# Reading a Binder Against Thioredoxin-Dependent Peroxiredoxin, One Substitution at a Time

The target is a thioredoxin-dependent peroxiredoxin from Agaricomycetes.

Target sequence: MAPQHPLIDKPAPSFSIPDSNGELFRFPPEKEGKPVQKPIALFFYPESGTYGCTREACQFRDALVENDIYKRSDVLVVGVSSDPVEKQNAFVEKYKLSYPVLSDTDHAVHKAYQIGRGMLGLTDARITFVIDRNGIVK

Starting binder sequence: DLYDEFKERLRRDPAVLERFVAAARKSGGVLSLSSLTPSLTVRGHRFRAAVALVDGVLFVNFVKEEDLAAEAAAADGPFGSEIVPLQ

This is the structural model for those sequences.
Amino acid sequence: MAPQHPLIDKPAPSFSIPDSNGELFRFPPEKEGKPVQKPIALFFYPESGTYGCTREACQFRDALVENDIYKRSDVLVVGVSSDPVEKQNAFVEKYKLSYPVLSDTDHAVHKAYQIGRGMLGLTDARITFVIDRNGIVK
Amino acid sequence: DLYDEFKERLRRDPAVLERFVAAARKSGGVLSLSSLTPSLTVRGHRFRAAVALVDGVLFVNFVKEEDLAAEAAAADGPFGSEIVPLQ
Repeated sequence: MAPQHPLIDKPAPSFSIPDSNGELFRFPPEKEGKPVQKPIALFFYPESGTYGCTREACQFRDALVENDIYKRSDVLVVGVSSDPVEKQNAFVEKYKLSYPVLSDTDHAVHKAYQIGRGMLGLTDARITFVIDRNGIVK
Repeated sequence: DLYDEFKERLRRDPAVLERFVAAARKSGGVLSLSSLTPSLTVRGHRFRAAVALVDGVLFVNFVKEEDLAAEAAAADGPFGSEIVPLQ
């Protein structure tokens, strides 16, 4: 059995990095100065526009549309990679992603979330953190 | 596409959904290659999944097993995702 990720049952690390428009995005997101109390899928992917991350990102987009159509529980999705803002913008525009996609070019957020390298050691690992309405990584 | 059929099976087959929810109750909230526990076969192709149940919402990352083996050396493989509110 693989060791459990050290953030499980811990508060999600907060951060502020640019979104695909170059605007600083605060995580966890806030409304009127208070954290939004919704479950969040924070997914990290190695490179925008690659085979594996495009499918994942588009299926998150589709799941949010489906949930809205059927008036199901409201959830948030946030994507992160170390791609520069311009590349994230192209990714968001090409695939019409409906959620924030963030640029962690200095790997500060990857480091805070203790994310290792992928299989080849040249790319960041793919991993998704599911964070509850109280900001706790579950 | 087989990924779309996986999503339809998960959404519309109560036995499949119940099994994935049960697996999620045993796991943490981090979806990674190290936590691919439940599986489902679609047209003879086995899919493996990482699942988490948080605030009554099932989060699913899934991959066709043959694509995982082929992609293991390159990157994180072609993962699909699904979000299934249970409420």

Every structure and every outcome below is a structure prediction model's opinion of the interface; nothing here has been measured in a laboratory.

## Tyr3 to Phe, Leu31 to Val, Ile83 to Val

The first candidate trims three binder side chains of the template, which is the starting design. Tyr3, in the first helix, rests against the target's Arg55. Leu31, in a loop, sits against Thr128 and Val130 and shares a backbone-to-backbone hydrogen bond with Thr128. Ile83, in a strand, lies against Phe60, Ala63 and Val75.

With these three in place, the target is predicted to be engaged worse than by the template, which stays unchanged. Phe3 still touches Arg55, but Val31 only grazes its neighbors and Val83 keeps Val75 alone. Smaller nonpolar side chains probably cover less of the target's nonpolar surface, though the trio cannot show which change matters most.

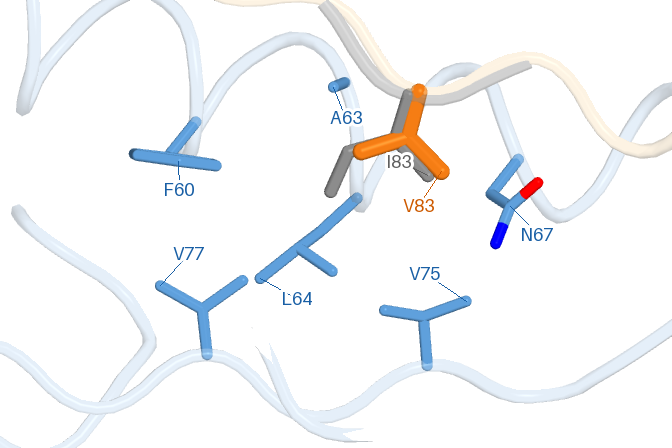
Ile83 to Val on the binder, with the old side chain in gray, the new one in orange and target residues, including Phe60, Ala63 and Val75, in blue. Here and below, any dashes link polar atoms that lie close in one sampled model; the text follows the consensus of the predictions, so the two can differ.

## Asp1 to Gln, Gly29 to Gln, Asp55 to Phe

All three positions are in binder loops. Asp1 forms a salt bridge with the target's Arg55. Gly29 makes backbone-to-backbone hydrogen bonds with Val130 and Lys138. Asp55 forms a salt bridge with Arg133, and its side chain also hydrogen-bonds to that residue's backbone; it touches Pro39 and Asp132 too, the latter a nearby like charge.

Our model suggests that this combination strongly hinders recognition of the target, so the template stands. The model cannot place the candidate with confidence, which leaves no new contacts to read. Two acidic side chains that pair with arginines are gone, a plausible cost, but the three changes are not separated here.

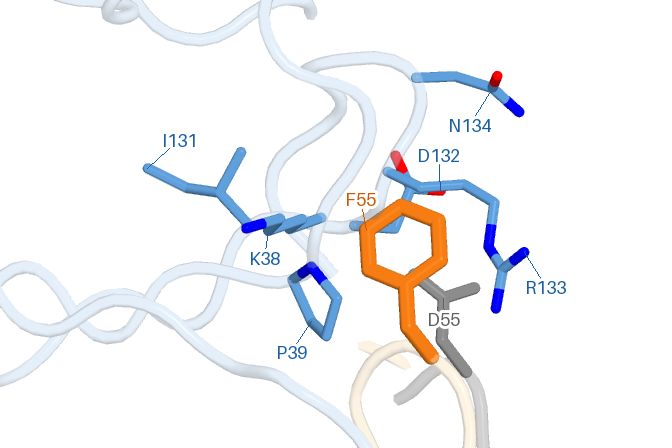
Asp55 to Phe, with the variant laid onto the earlier design's pose beside target residues Pro39, Asp132 and Arg133.

## Glu71 to Gln

Glu71 is in the binder's third helix, where it makes only glancing contact with the target's Tyr51. The substitution keeps the side chain's length but removes its negative charge.

For this variant, the predicted verdict is stabilizing for binding, and Gln71 is carried forward in a new template. Gln71 hydrogen-bonds to the target's Arg126. Elsewhere, the binder's Lys7 now rests against Gln59, and Asp76 touches Thr50 and hydrogen-bonds to it. The contacts show what is gained, but not which gain matters.

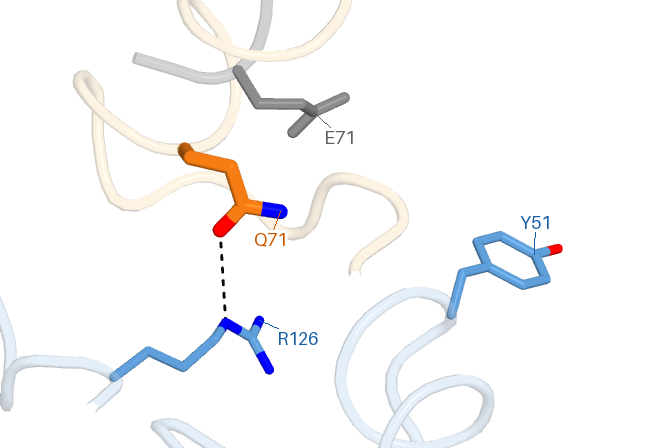
Glu71 to Gln, shown with target residues Tyr51 and Arg126.

## Ser81 to Pro

Ser81 is in the binder's last strand. Its side chain hydrogen-bonds to the backbone of the target's Glu56 and Phe60, its own backbone hydrogen-bonds to Gln59, and it lies against Phe60.

Ser81 to Pro on the binder: predicted binding is down versus the template, which is kept. Pro81 touches Glu56, Gln59 and Phe60 but makes none of the serine's hydrogen bonds. Contacts by Lys7 and Arg11 also disappear, as does a backbone hydrogen bond between Phe79 and Glu56. Proline has no hydroxyl group, so the lost polar contacts likely outweigh the added nonpolar touch.

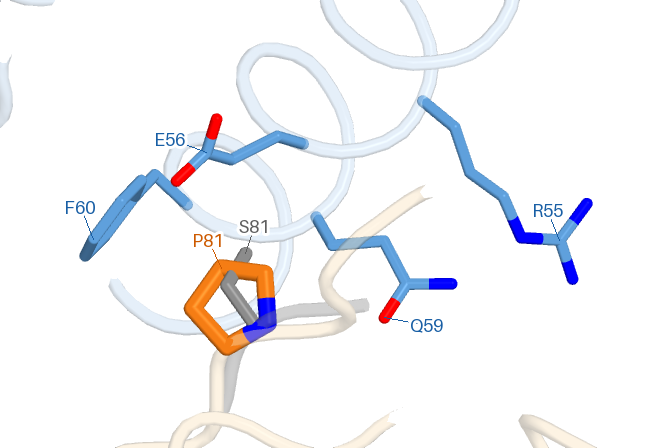
Ser81 to Pro, shown with target residues Arg55, Glu56, Gln59 and Phe60.

## Ala24 to Gly

Ala24 is in the binder's second helix and has no steady contact with the target. The substitution removes its single methyl group.

With Gly24 in place, the target is predicted to be engaged better than by the template, and the glycine is carried forward. Gly24 touches nothing on the target either. At a distance, the binder's Phe59 gains contact with Pro39 and Ala75 with Pro46, while Ala52 loses Val130. These small shifts do not clearly explain the result.

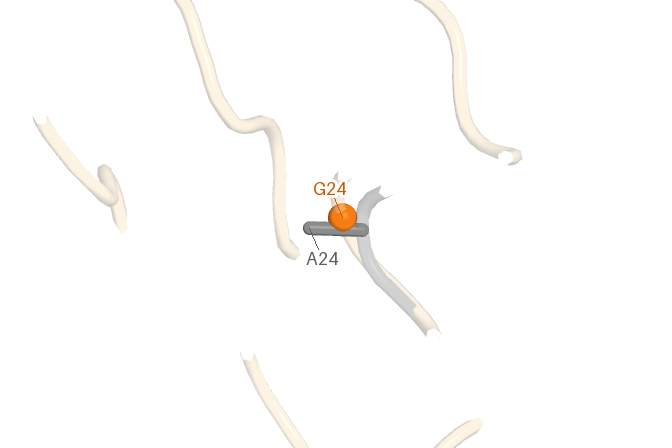
Ala24 to Gly in the binder's second helix, where no target residue is close enough to be drawn.

## Gly80 to Leu

Gly80 begins the binder's last strand and just brushes the target's Gln59. Leucine adds a sizeable nonpolar side chain.

Our model suggests that Gly80 to Leu hinders recognition of the target, and the template is unchanged. Leu80 does gain contact with Arg55 and Gln59. However, Tyr3 loses Arg55, Lys7 loses Gln59, and Arg11 loses its packing against Glu66. The new side chain may be displacing helix contacts in the same area, so its own gain comes at a price.

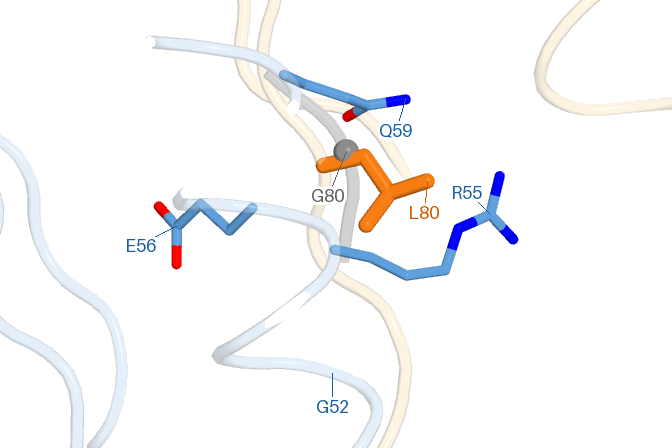
Gly80 to Leu, shown with target residues Gly52, Arg55, Glu56 and Gln59.

## Lys7 to His, Gly29 to Ala, Gly80 to Pro

Lys7, in the binder's first helix, rests against the target's Gln59. Gly29 holds its backbone hydrogen bonds with Val130 and Lys138, and Gly80 brushes Gln59.

For this variant, the predicted verdict is strongly destabilizing for binding, and the template remains. His7 has no steady contact. Ala29 keeps both backbone hydrogen bonds and adds contact with the same two residues, while Pro80 sits against Gln59. Hydrogen bonds from Asn61 to Thr128 and from Phe79 to Glu56 are lost. The shorter His7 may fail to reach Gln59, but the blame cannot be divided among the three.

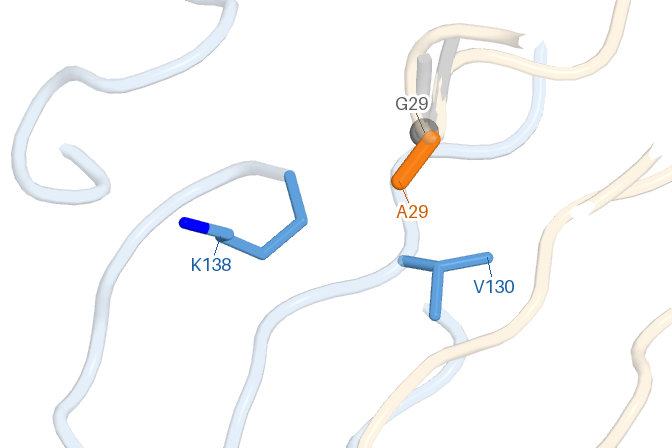
Gly29 to Ala, shown with target residues Val130 and Lys138.

## Lys7 to Gln, Val30 to Phe, Gln87 to Asp

Lys7 again starts in contact with the target's Gln59. Val30, in a binder loop, nestles among His5, Ile8, Ile127 and Phe129. Gln87, at the binder's end, barely reaches Arg72.

Lys7 to Gln, Val30 to Phe and Gln87 to Asp on the binder: predicted binding is far down versus the template, which carries on as before. Gln7 only skims Gln59. Phe30 loses Ile8 but gains a backbone hydrogen bond with Lys138, and Asp87's backbone bonds to Lys71. Backbone hydrogen bonds from Asp76 to Gly52 and from Phe79 to Glu56 vanish. Phenylalanine may be too large for valine's place, although this trio does not isolate it.

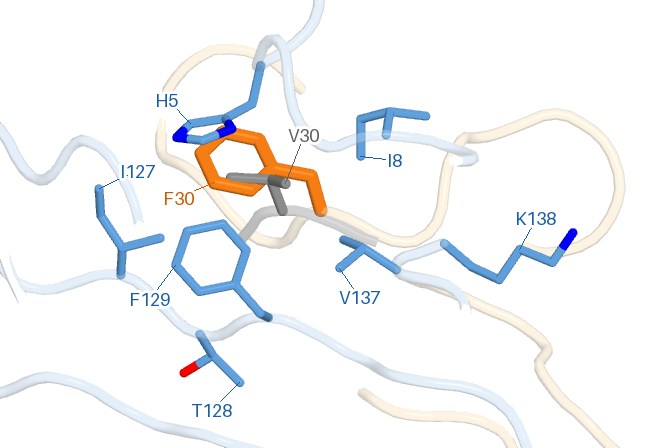
Val30 to Phe, shown with target residues including His5, Ile8, Ile127 and Phe129.

## Ser81 to Pro, on the Gly24 template

The same serine is replaced again, now in a binder that carries both Gln71 and Gly24. Ser81 still has its hydrogen bonds to Glu56, Gln59 and Phe60.

With Pro81 in place, the target is predicted to be engaged worse than by the template, so serine stays. Pro81 again touches Glu56, Gln59 and Phe60 without the hydrogen bonds. Lys7 loses Gln59, Leu31 loses Thr128, and Asp76 loses its backbone bond with Gly52. The missing hydroxyl remains the likeliest cost.

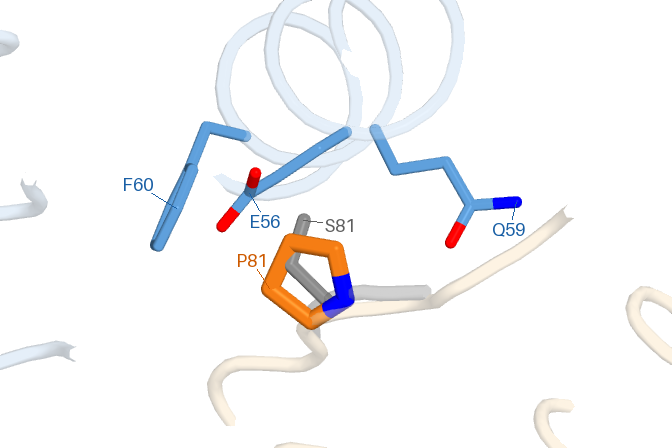
Ser81 to Pro on the Gly24 template, shown with target residues Glu56, Gln59 and Phe60.

## Asp1 to Asn, Lys7 to Pro, Ala75 to Leu

Asp1 forms its salt bridge with the target's Arg55, and Lys7 touches Gln59. Ala75, in a binder loop, rests against Pro46, and its backbone hydrogen-bonds to Arg126.

Our model suggests that this trio does not noticeably affect recognition of the target; the template is retained. Asn1 and Pro7 make only light contact, and Leu75 has none that is steady. Meanwhile, the binder's Asp4 forms a salt bridge with Arg55, and Tyr3's backbone bonds to Gln59. Asp4 may compensate for the charge lost at position 1.

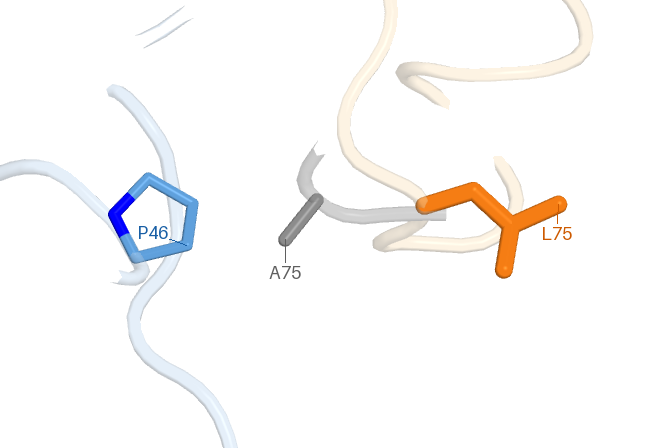
Ala75 to Leu, shown with target residue Pro46.

## Asn61 to Tyr

Asn61, in the binder's third strand, hydrogen-bonds to the target's Glu56 and Thr128. Tyrosine is much larger and aromatic.

For this variant, the predicted verdict is destabilizing for binding, and Asn61 stays in the template. Tyr61 makes neither hydrogen bond and only grazes Arg126. Phe79 gains contacts with Gly52 and Arg55, but Lys7, Arg11 and Leu31 each lose one. The bulk of tyrosine probably suits this polar spot less well than compact asparagine.

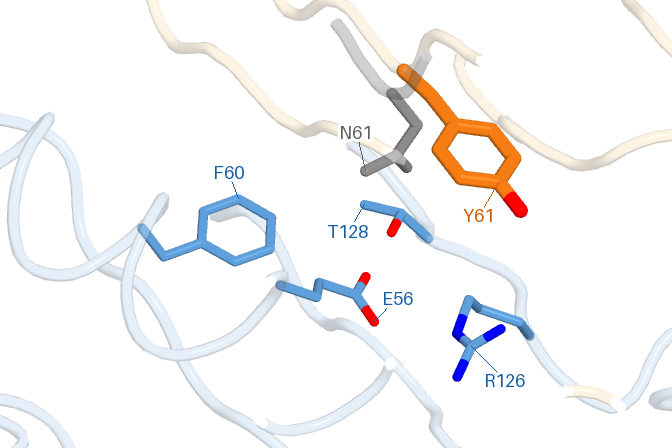
Asn61 to Tyr, shown with target residues Glu56, Phe60, Arg126 and Thr128.

## Asp55 to Phe

This substitution appeared earlier in a trio and now stands alone. Asp55 forms a salt bridge with the target's Arg133, hydrogen-bonds to that residue's backbone, and touches Pro39 and Asp132.

Asp55 to Phe on the binder: predicted binding is far down versus the template, which keeps its aspartate. Once more the model gives no trustworthy placement, so Phe55's contacts cannot be described. Phenylalanine carries no charge to pair with Arg133, which is a likely reason for the large loss.

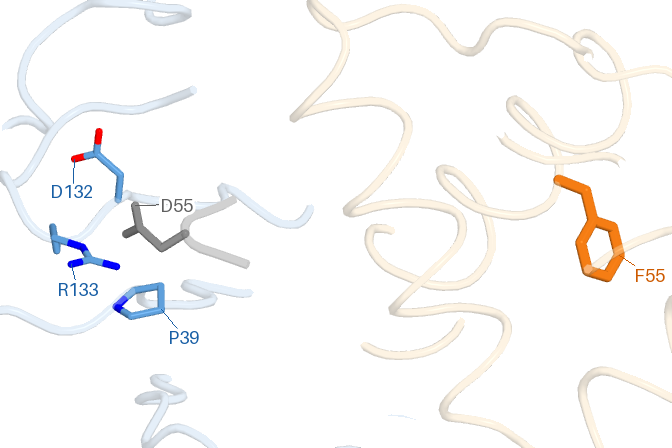
Asp55 to Phe alone, with the variant laid onto the earlier design's pose beside target residues Pro39, Asp132 and Arg133.

## Ile83 to Ser

Ile83 lies against the target's Phe60, Ala63 and Val75, all nonpolar. Serine is smaller and polar.

With Ser83 in place, the target is predicted to be engaged far worse than by the template, and isoleucine is kept. The whole pose shifts. Ser83 touches Tyr70 instead, and Arg11 loses its salt bridge with the target's Glu66. A small polar side chain likely cannot replace the nonpolar contact that isoleucine provides.

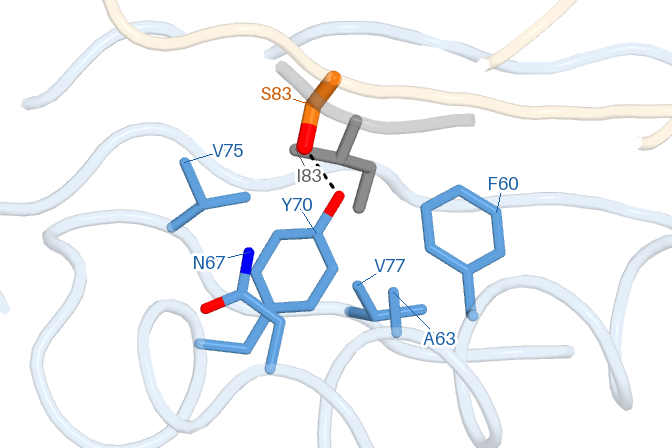
Ile83 to Ser, shown with target residues including Phe60, Ala63, Tyr70 and Val75.

## Gln71 to Ala

Gln71, which replaced the original glutamate, hydrogen-bonds to the target's Arg126. Alanine removes most of that side chain.

Our model suggests that Gln71 to Ala leaves recognition of the target about the same, so the template keeps Gln71. Ala71's backbone now hydrogen-bonds to Arg126. The binder's Arg12 gains a salt bridge with the target's Glu66, while Asp76 loses its packing against Thr50 and Tyr51. The glutamine side chain therefore seems dispensable, perhaps because other contacts make up for it.

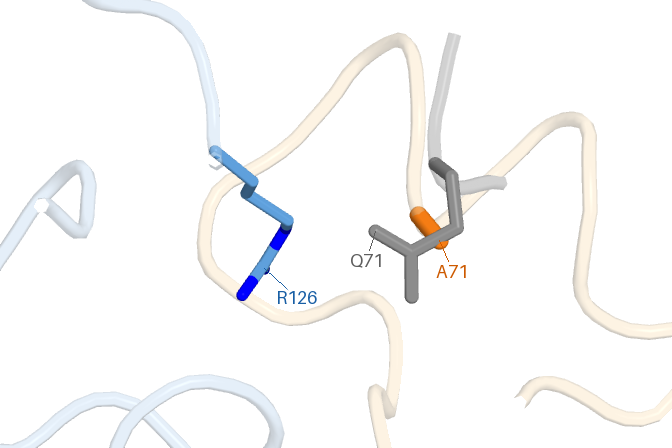
Gln71 to Ala, shown with target residue Arg126.

## Ala74 to Gly, Gly80 to Leu, Ser81 to Pro

Two substitutions already seen singly now come together, joined by a new one. Ala74, in a binder loop, has no steady contact with the target. Gly80 brushes Gln59, and Ser81 holds its hydrogen bonds to Glu56, Gln59 and Phe60.

For this variant, the predicted verdict is stabilizing for binding, and all three changes enter the new template. Gly74 still touches nothing. Leu80 sits against Arg55 and Gln59; Pro81 rests against Glu56, Gln59 and Phe60, and this time its backbone hydrogen-bonds to Gln59. Lys7 also bonds to Gln59, and Asp76 forms a salt bridge with Arg126. Tyr3, Leu31 and Asn61 each lose a contact. These gains may offset the costs seen when Leu80 and Pro81 were tried singly, but Gly74 was never tested alone, so its share is unknown.

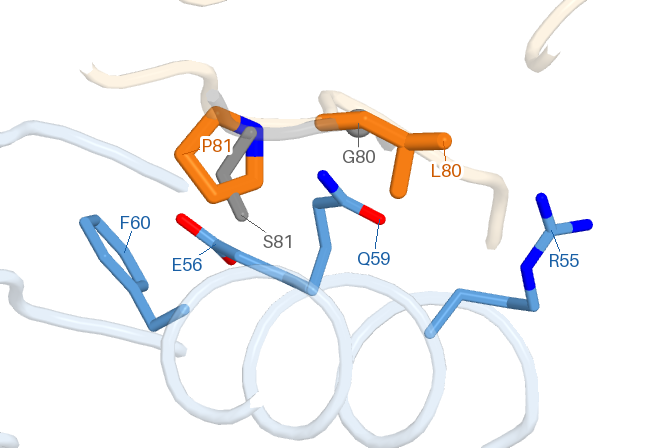
Gly80 to Leu and Ser81 to Pro together, shown with target residues Arg55, Glu56, Gln59 and Phe60.

## Gly77 to Val

Gly77 is in the loop before the binder's last strand, and its backbone hydrogen-bonds to the target's Arg126. Valine adds a nonpolar side chain.

Gly77 to Val on the binder: predicted binding is flat versus the template, which keeps glycine. Val77 retains the backbone hydrogen bond to Arg126, while Glu82 loses its bond to Gln59. The retained bond does not depend on the identity of the side chain, which may be why the change matters little.

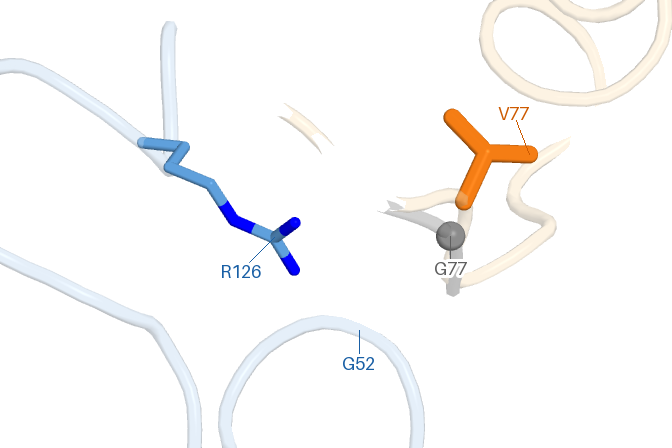
Gly77 to Val, shown with target residues Gly52 and Arg126.

## The final design

The best design is the template that carries Gly24, Gln71, Gly74, Leu80 and Pro81. It is predicted to bind far better than the starting design, with a confidently modelled interface.

Final binder sequence: DLYDEFKERLRRDPAVLERFVAAGRKSGGVLSLSSLTPSLTVRGHRFRAAVALVDGVLFVNFVKEEDLAAQAAGADGPFLPEIVPLQ

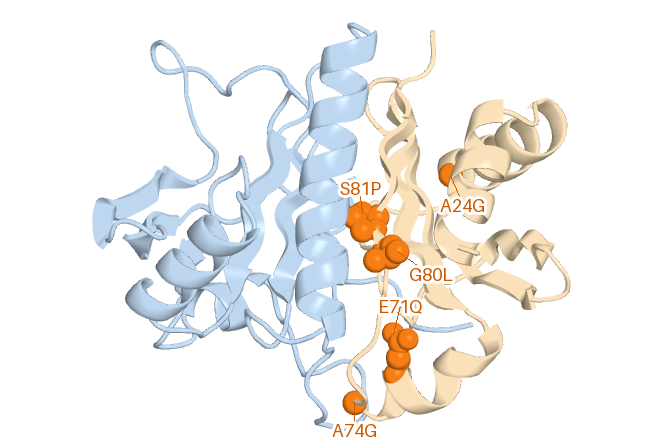
The whole final complex, with the target in pale blue, the binder in pale orange and the side chains that differ from the start as orange spheres.

## What this target wants from a binder

The clearest lessons come from positions 55 and 83. Facing the target's Arg133, the predictions favor an acidic Asp55; phenylalanine alone is far worse. Against Phe60, Ala63 and Val75, they favor a full-sized nonpolar Ile83. Serine there is far worse, and valine appears only in a losing trio.

Near Arg55, Glu56, Gln59 and Phe60, the predictions favor Leu80 and Pro81 together, in the company of Gly74. Either one alone is predicted to be worse than the glycine or serine it replaces, so neighboring positions are best judged jointly. At position 61, compact, polar asparagine is favored over tyrosine, even though its hydrogen bond to Thr128 is absent from the final model.

Near Arg126, glutamine at position 71 is favored over glutamate, but alanine does about as well, so a neutral residue appears sufficient. Position 77 tolerates valine. Gly24 helps without touching the target, a reminder that contacts do not explain everything.

Other positions remain less certain. Val30 fits a nonpolar cluster and Gly29 supplies backbone hydrogen bonds, but their replacements were tried only in groups. Lys7 is also unresolved: histidine and glutamine appear in much worse groups, proline in a neutral one. Overall, the predictions favor keeping the acid opposite Arg133 and the nonpolar contact at position 83, and avoiding an aromatic residue at the first or a small polar one at the second.